A minibinder against a DUF5655 domain-containing protein

The starting design is a helical minibinder of 92 residues that sits across the strands and loops of a DUF5655 domain-containing protein from a Bacillota bacterium. All structures and binding outcomes described here are computed predictions, and none comes from an assay.

Target sequence: MDWYFTGSEWALPLFEAARQAILEAAGPGGSMTVQKTQIAFRIGPPGGCRPLQFAFLWLPRDGRRLPRAEGRPQRYLALTFGLGRREENPRIAAASEPYPGRFTHHMPLGAPSDLDETVRSWLREAAVFAVEKQRRRK

Starting binder sequence: DEELLELVREAYARLSPEERARLYREFDREFDDEVLDSIRRYARRRGLDYPDTLARVGLYFILVYLGDDAVDTDEVEDILEYLYDNGVIRIN

The predicted pose of the binder on its target:
Amino acid sequence: MDWYFTGSEWALPLFEAARQAILEAAGPGGSMTVQKTQIAFRIGPPGGCRPLQFAFLWLPRDGRRLPRAEGRPQRYLALTFGLGRREENPRIAAASEPYPGRFTHHMPLGAPSDLDETVRSWLREAAVFAVEKQRRRK
Amino acid sequence: DEELLELVREAYARLSPEERARLYREFDREFDDEVLDSIRRYARRRGLDYPDTLARVGLYFILVYLGDDAVDTDEVEDILEYLYDNGVIRIN
Repeated sequence: MDWYFTGSEWALPLFEAARQAILEAAGPGGSMTVQKTQIAFRIGPPGGCRPLQFAFLWLPRDGRRLPRAEGRPQRYLALTFGLGRREENPRIAAASEPYPGRFTHHMPLGAPSDLDETVRSWLREAAVFAVEKQRRRK
Repeated sequence: DEELLELVREAYARLSPEERARLYREFDREFDDEVLDSIRRYARRRGLDYPDTLARVGLYFILVYLGDDAVDTDEVEDILEYLYDNGVIRIN
């Protein structure tokens, strides 16, 4: 945990708020993994299927960042999640469809209060989508 | 969408061998290990050249994901299959 935020300790309180909201949406058995470029969150009890990724946090660094938009905080932690539909809310800084039927959304988090009911609802929807997506593959 | 797929095919086609090698090295250095491993395994399974496959897939990620940031690593194979089926990473 500490190594990912080395040099960016300003983000730790924000990360903890986001972590709490994401794991709450994941429910019992939710987990996280620190990867090289992002922190991935998974859902599901291990006994059913292997844990499924549904949301990610990442710091904009090494030239990678969300598109500039009016009102974007200068310092932010990026939140990413997948849905089965394209969300048009202005808080979404970027969205893409990497393959048919899956829409990846990115938004900036500038303060712990950004983890509001709107965002929590999207995280719950993302968790449901991950499960539904897996069931259709098998 | 088909427009993005064609953009990748055209962009890659315009690159010199030296430019393709530079893309490969950059993506090999910057992408998460799970992403690289999935691409490598897929390329091996399909008989594809790994550096060529990574360069093409990396170009698609730039157009779709702004790089490999926040790529759902559980879905890399789904993306690769989509790109293969649509001629982005097939061998000619």

At one side of the interface, binder residues 29 to 34 meet the target's Gln35, Lys36, Thr37 and Arg64. In the middle, a long binder loop spanning residues 64 to 72 crosses the strands bearing the target's Phe56, Trp58 and Thr80. The binder's fifth helix follows, presenting acidic side chains to the target's Arg102, Lys133 and Arg137, and laying Ile79 and Tyr82 against the target loop of Pro98, Tyr99 and Pro100. Each step makes one or two replacements in the best design so far, called the reference, and is compared with it.

The first step combines E30L and D32P. Binder Glu30, in the second helix, forms a salt bridge with target Arg64, while the binder's loop residue Asp32 hydrogen bonds to the backbone of target Lys36 and Thr37 and to the Thr37 side chain. The double replacement is predicted to compromise affinity for the target. The variant cannot be placed reliably, and the starting design remains the reference. Losing either carboxylate could be responsible, as could the constraint that proline puts on the backbone.

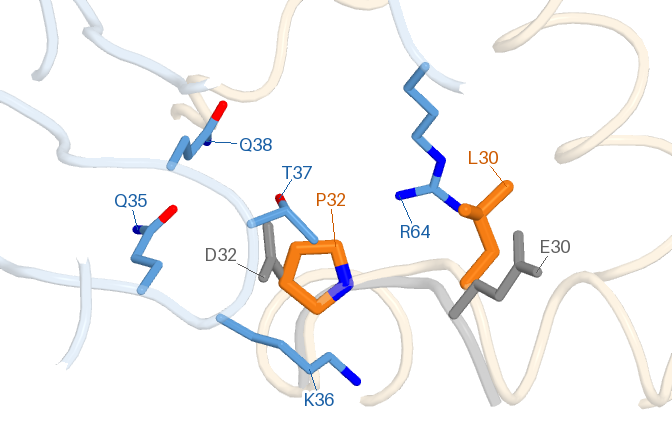
E30L and D32P laid onto the earlier pose near target Lys36, Thr37 and Arg64, with old side chains gray, new ones orange and target residues blue. The close-ups each come from a single predicted structure, whose polar contacts are dashed; the text counts only contacts that most of the models share.

D74S alters the binder's fifth helix, where Asp74 rests against target Gln53 and hydrogen bonds to its backbone. The replacement leaves predicted binding essentially unchanged and is not kept. Serine preserves both contacts and adds a hydrogen bond to target Arg102, while binder Glu77 pairs with target Arg50. A small, neutral polar group appears sufficient here.

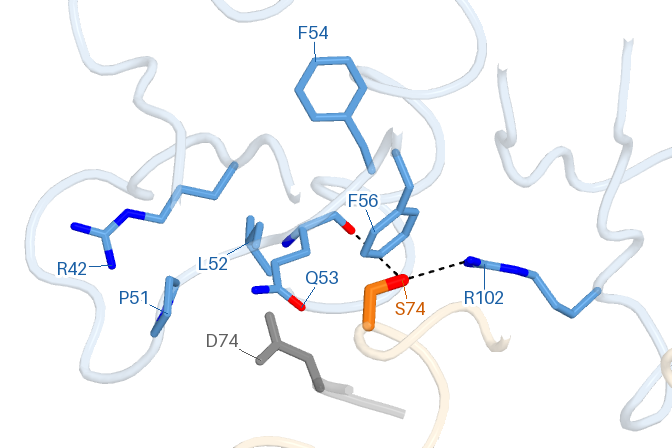
D74S among target residues including Gln53, Phe56 and Arg102.

F31M replaces a binder loop residue whose backbone hydrogen bonds to target Lys36. The predicted effect is that binding gets neither stronger nor weaker, so the reference stands. Methionine makes the same bond, and binder Asp32 gains contact with target Gln35. A contact made through the main chain presumably has little need of the aromatic ring.

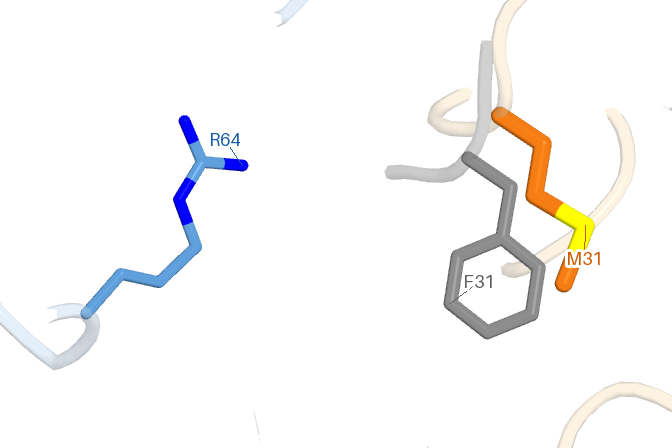
F31M shown with target Arg64.

T73S removes a methyl group from binder Thr73, which begins the fifth helix and hydrogen bonds to target Gln53 through both backbone and side chain. With this variant, binding is expected to stay level with the reference, which is retained. Serine only grazes Gln53, but the backbone of binder Asp74 gains a bond to target Arg137. The original bonds may be worth little, or may be compensated.

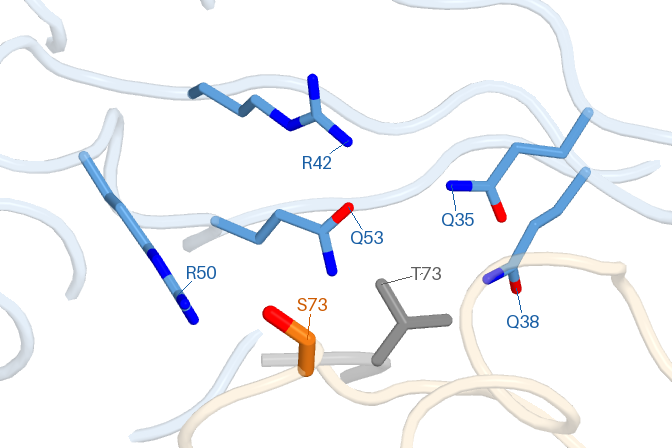
T73S with target Gln35, Gln38 and Gln53 nearby.

The next step pairs A70W with Y82F. Binder Ala70, in the long loop, lies against target Trp58 and Thr80, and binder Tyr82 against target Tyr99 and Pro100. According to the structural model, the pair leaves binding largely unaffected, and neither is carried forward. Phenylalanine keeps the tyrosine's contacts, suggesting that the ring matters more than the hydroxyl. Tryptophan loses the alanine's contacts and merely brushes target Gln38, perhaps because it is too large for the same space.

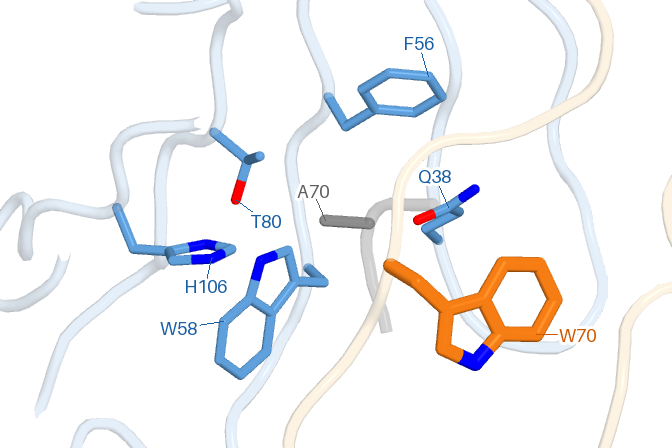
A70W beside target Gln38, Trp58 and Thr80.

T73H puts an imidazole ring in place of the binder threonine that hydrogen bonds to target Gln53. When it is tried, modelled binding holds steady, and the reference stays. Histidine leans on target Gln53 and Gln35 and hydrogen bonds to the latter, while binder Glu34 loses its own bond to Gln35. This looks like an even exchange of polar contacts.

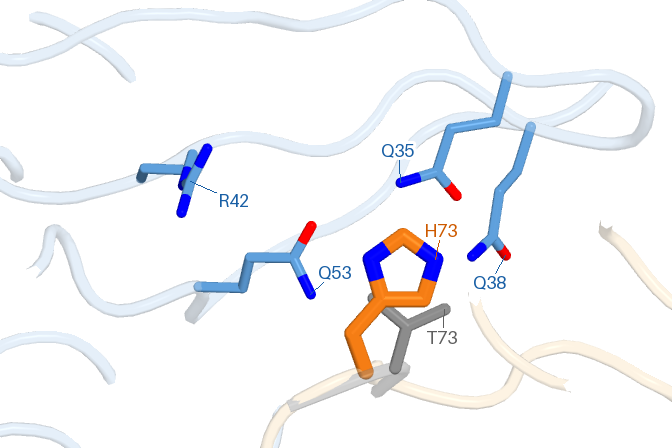
T73H with target Gln35, Gln38, Arg42 and Gln53.

Y82E places a carboxylate where the ring of binder Tyr82 meets target Tyr99 and Pro100. The replacement is predicted to compromise affinity severely and is discarded. No dependable binding arrangement emerges. Since the variant carrying phenylalanine was tolerated, the probable cause is the loss of an aromatic face, which suits proline and tyrosine rings far better than a charged group does.

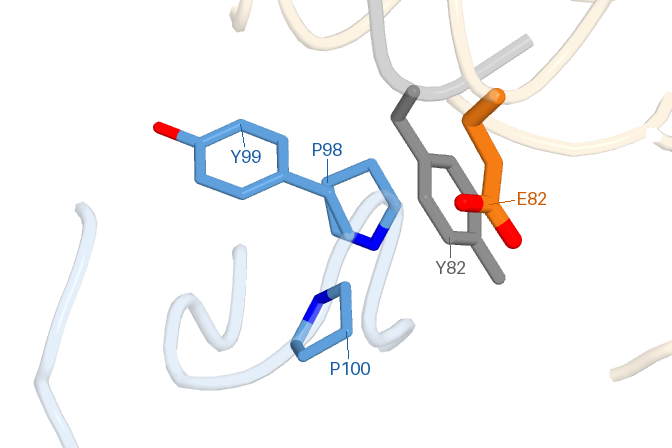
Y82E beside target Pro98, Tyr99 and Pro100.

A70V adds two methyl groups to the binder alanine that touches target Trp58 and Thr80. It leaves computed binding about the same and is not adopted. Valine still meets Trp58 and reaches target Arg64 and His106, but gives up Thr80. As with tryptophan, extra hydrophobic bulk seems to bring no net benefit.

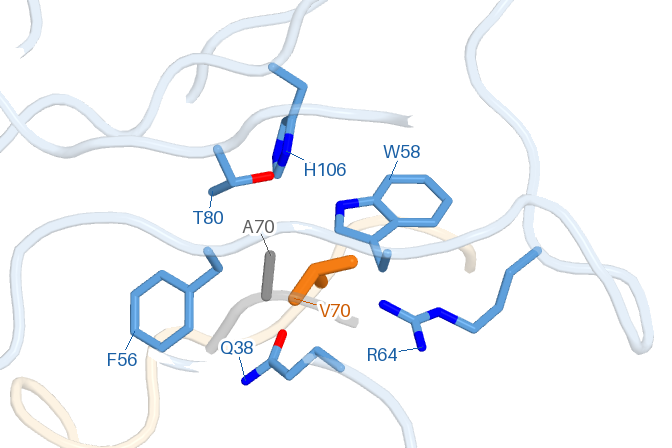
A70V among target Trp58, Arg64, Thr80 and His106.

D32N and D74K are made together, affecting the hydrogen bonds from binder Asp32 to target Lys36 and Thr37 and from binder Asp74 to target Gln53. The predicted effect is that binding gets much weaker, and both are dropped. The complex is too uncertain to assign contacts. Asparagine may accept backbone hydrogen bonds less well than aspartate, and lysine may be repelled by target Arg50 and Arg137, but the two effects cannot be separated.

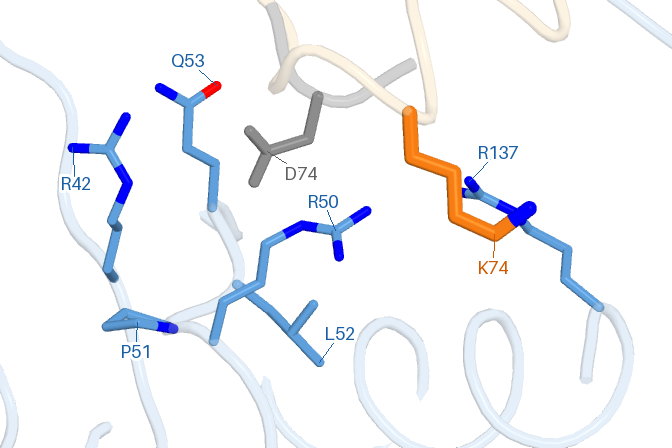
D74K laid onto the earlier pose near target Arg50, Gln53 and Arg137.

Another step joins F31D with D32N, changing two binder neighbours that both hydrogen bond to target Lys36. For this variant, binding is expected to decrease relative to the reference, which is kept. Again the binder finds no convincing placement. All three variants lacking Asp32 fare worse, which points to its carboxylate as an anchor, although each carries a second replacement.

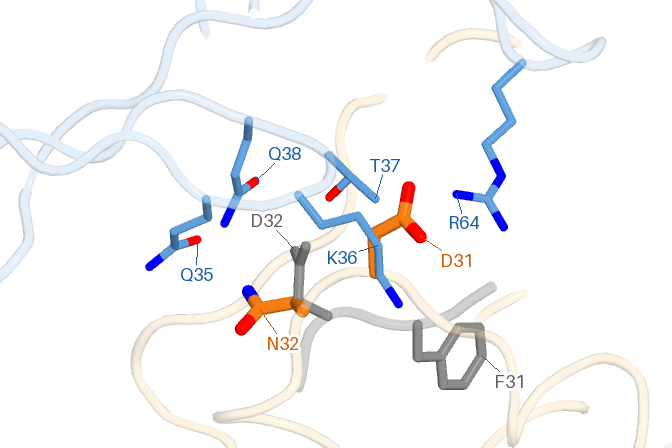
F31D and D32N laid onto the earlier pose near target Lys36, Thr37 and Arg64.

D69Y changes the long loop, where binder Asp69 lies against target Arg64 in a salt bridge. According to the model, binding is practically unaffected, and the replacement is set aside. Tyrosine makes only glancing contact with target Thr37, and binder Ala70 loses touch with target Trp58. The salt bridge appears dispensable, as ion pairs exposed to water often are.

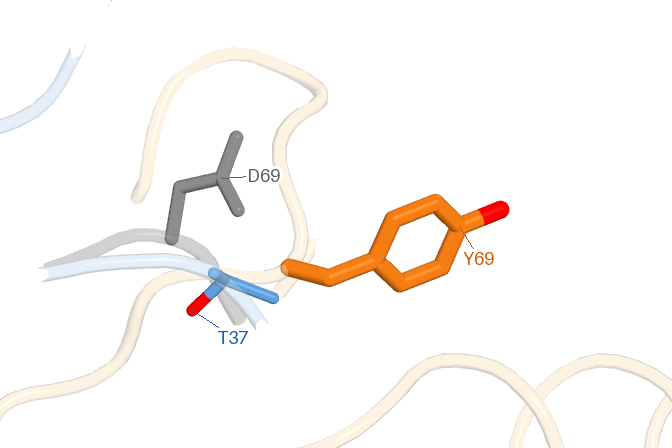
D69Y near target Thr37, with the old binder laid onto the new pose.

E26R and I79T come next. Binder Glu26, in the second helix, has no lasting contact with the target, whereas binder Ile79 rests on target Pro98 and Tyr99. With the pair in place, modelled binding rises, and this design becomes the reference. Arg26 also lacks a steady partner, and Thr79 only skims the two rings. Binder Asp32 and Glu34 settle against target Gln35, while hydrogen bonds to target Gln35 and Gln53 and a contact with target Trp58 disappear. These contacts do not explain the gain, and neither replacement can be credited alone.

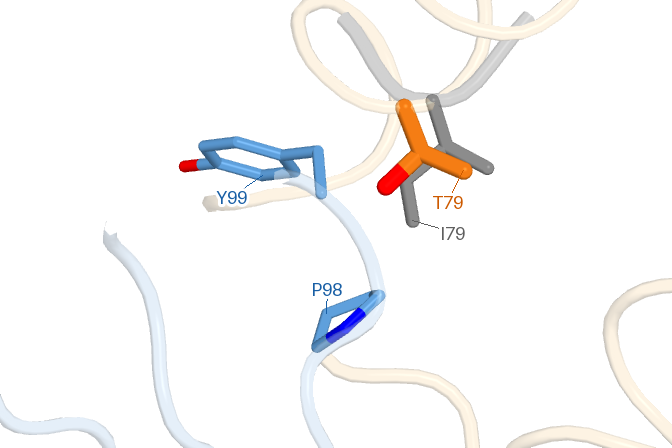
I79T beside target Pro98 and Tyr99.

A70E and Y82R introduce two charges. In the new reference, binder Ala70 has no consistent partner, while binder Tyr82 still lies on target Tyr99 and Pro100. The combination is predicted to compromise affinity greatly and is rejected. Its position on the target is unresolved. The result echoes Y82E and fits a need for a ring at position 82, though glutamate near the target's aromatic strand residues may also be costly.

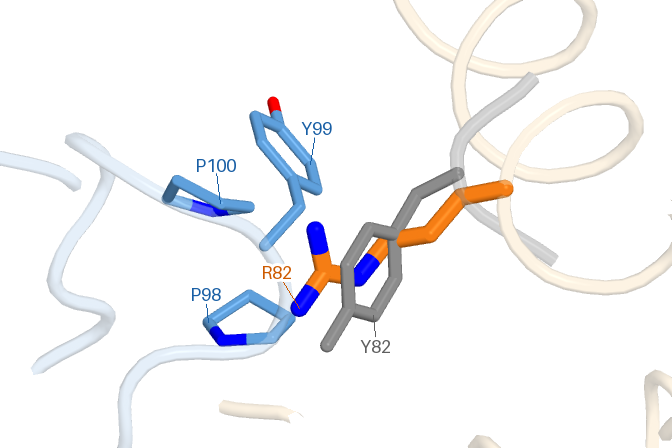
Y82R beside target Pro98, Tyr99 and Pro100.

F31M is now made in the updated reference, where the backbone of binder Phe31 still bonds to target Lys36. It leaves predicted binding unchanged, and phenylalanine stays. The backbone bond persists, and binder Ala70 regains contact with target Thr80. Here too, the main chain seems to do the work at position 31.

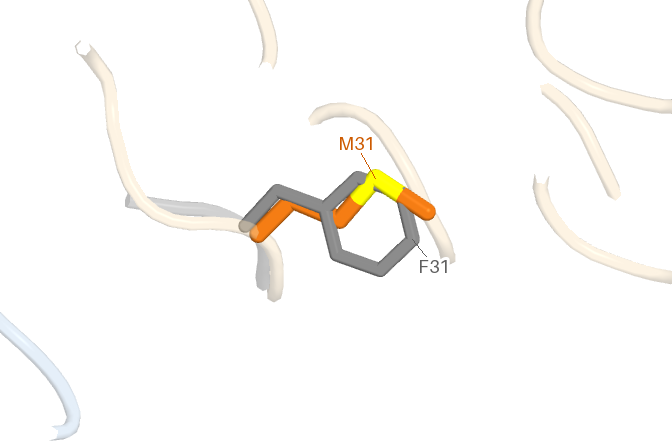
F31M, with no target residue close enough to be drawn.

D69H replaces binder Asp69, which in this reference no longer holds any steady contact with the target. The predicted effect is that binding gets stronger, and the variant becomes the reference. Histidine itself only brushes target Arg64, while binder Asp74 gains a salt bridge to target Arg50. The benefit may be indirect, through the seating of the loop and adjoining helix, but the contacts leave the cause uncertain.

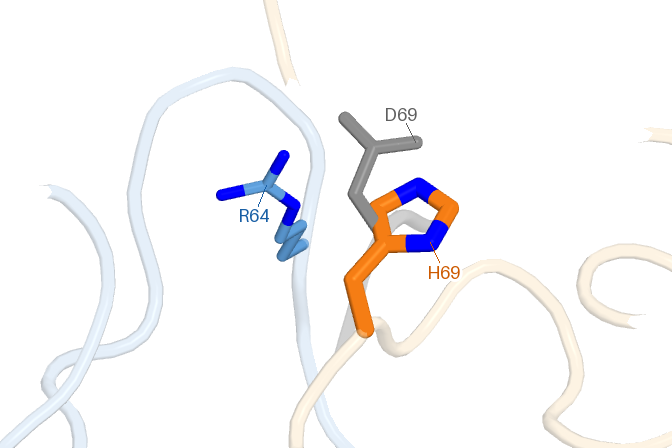
D69H near target Arg64.

F31H and D74H follow. Binder Phe31 has its backbone bond to target Lys36, and binder Asp74 now forms salt bridges with target Arg50 and Arg137. With both histidines present, binding is expected to stay level with the reference, so neither is retained. His31 keeps the backbone bond, while His74 sits loosely by the two arginines and their neighbours. The salt bridges at position 74 therefore seem inessential.

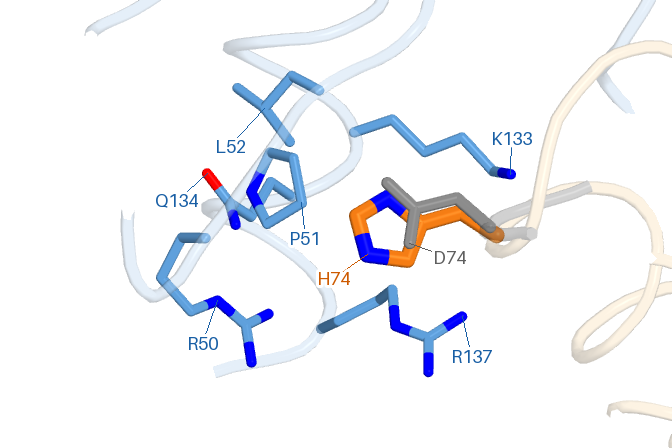
D74H among target Arg50, Leu52, Gln134 and Arg137.

A70G and E75D each shorten a side chain. Binder Ala70 lightly touches target Gln38 and Trp58. Binder Glu75, in the fifth helix, pairs with target Arg102, contacts target Pro98 and hydrogen bonds to target Thr104. According to the structural model, the pair increases binding, and both enter the reference. The Gly70 backbone hydrogen bonds to target Gln38 and Arg102, while Asp75 bridges target Arg102 and Lys133 and bonds to target Tyr99. The loop's contacts shift too: binder Leu66 reaches target His106, and binder Val71 gives up its backbone bond to Gln38. Glycine may let the main chain approach more closely, and aspartate may fit the basic cluster better, but their shares are unknown.

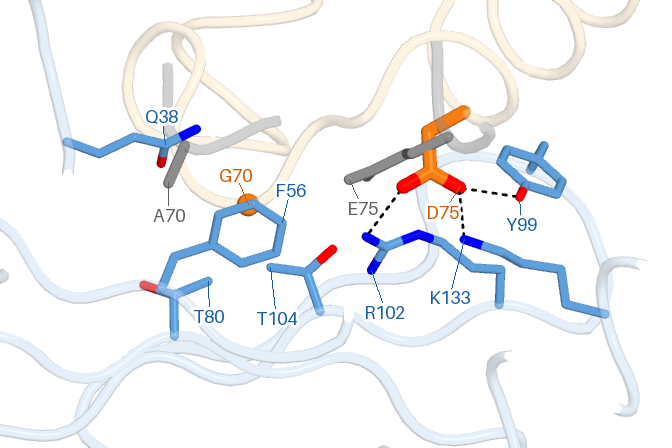
A70G and E75D with target Gln38, Tyr99, Arg102 and Lys133.

L66W and H69K both fall in the long loop. Binder Leu66 touches target His106, and binder His69 now lies against target Thr37 and Trp58 and hydrogen bonds to target Arg64. When they are tried, modelled binding drops sharply, and the reference stands. Tryptophan meets target Pro67 and Ala94 instead of His106, and lysine keeps contact only with Arg64. The indole may be too bulky for the leucine's site, and lysine brings like charges together. Either could account for the loss.

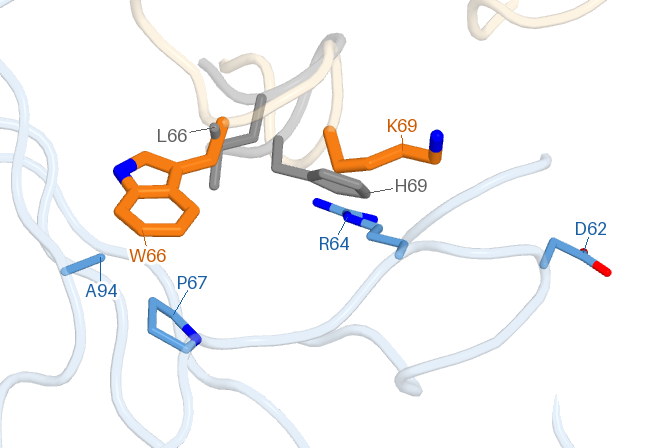
L66W and H69K near target Arg64, Pro67 and Ala94, with the old binder laid onto the new pose.

V71L lengthens a binder loop residue that makes only faint contact with target Gln38, Gln53 and Phe56. The replacement is predicted to boost affinity and is carried forward. Leucine lies against target Arg102. Elsewhere, binder Asp32 gains a hydrogen bond to target Gln38, and binder Tyr65 leaves target Pro98 and bonds to the backbone of target Arg65. Leucine's longer reach probably lets it cover part of the arginine side chain that valine cannot.

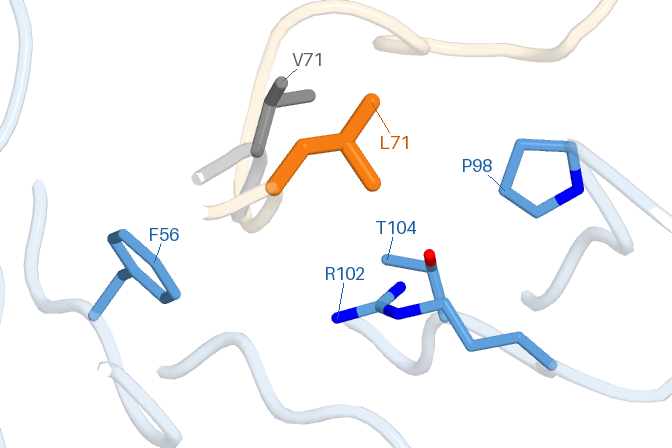
V71L among target Phe56, Pro98, Arg102 and Thr104.

This design is the best overall. It carries E26R, D69H, A70G, V71L, E75D and I79T, its interface is modelled with confidence, and its predicted binding is far better than that of the starting design.

Final binder sequence: DEELLELVREAYARLSPEERARLYRRFDREFDDEVLDSIRRYARRRGLDYPDTLARVGLYFILVYLGDHGLDTDDVEDTLEYLYDNGVIRIN

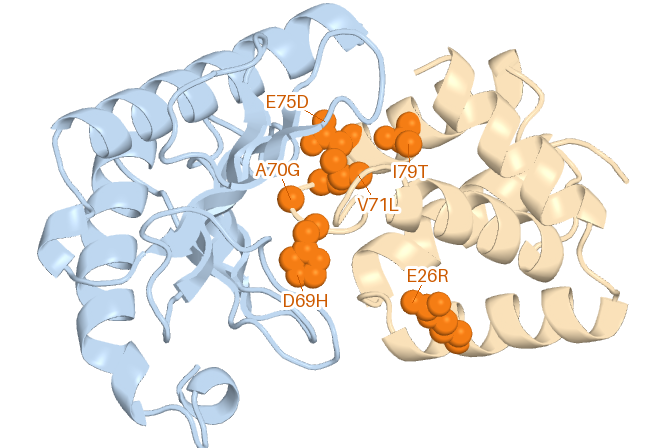
The whole final complex, with the target pale blue, the binder pale orange and side chains that differ from the start as orange spheres.

Against this target, the predictions favor a binder with a polar anchor, an aromatic anchor and a closely fitted loop. The polar anchor appears to be binder Asp32, whose carboxylate bonds to the target loop at Lys36, Thr37 and Gln38. The aromatic anchor is tyrosine or phenylalanine at binder position 82, against target Tyr99 and Pro100. In the long loop, the favored combination is Leu66 and His69 over target Trp58, Gly70 bonding through its backbone, and Leu71 against target Arg102. Acidic residues on the fifth helix, including Asp75 and Asp78, complement the target's Arg102, Lys133 and Arg137.

Binder positions 31, 73 and 74 accept several side chains without predicted gain, and position 79 need not be a large hydrophobic residue, at least alongside Arg26. The clearest thing to avoid is a charged residue in place of the ring at position 82. On the less certain evidence of paired replacements, the predictions also favor keeping Asp32, avoiding tryptophan at position 66, and keeping lysine out of positions 69 and 74, where it would face the target's arginines.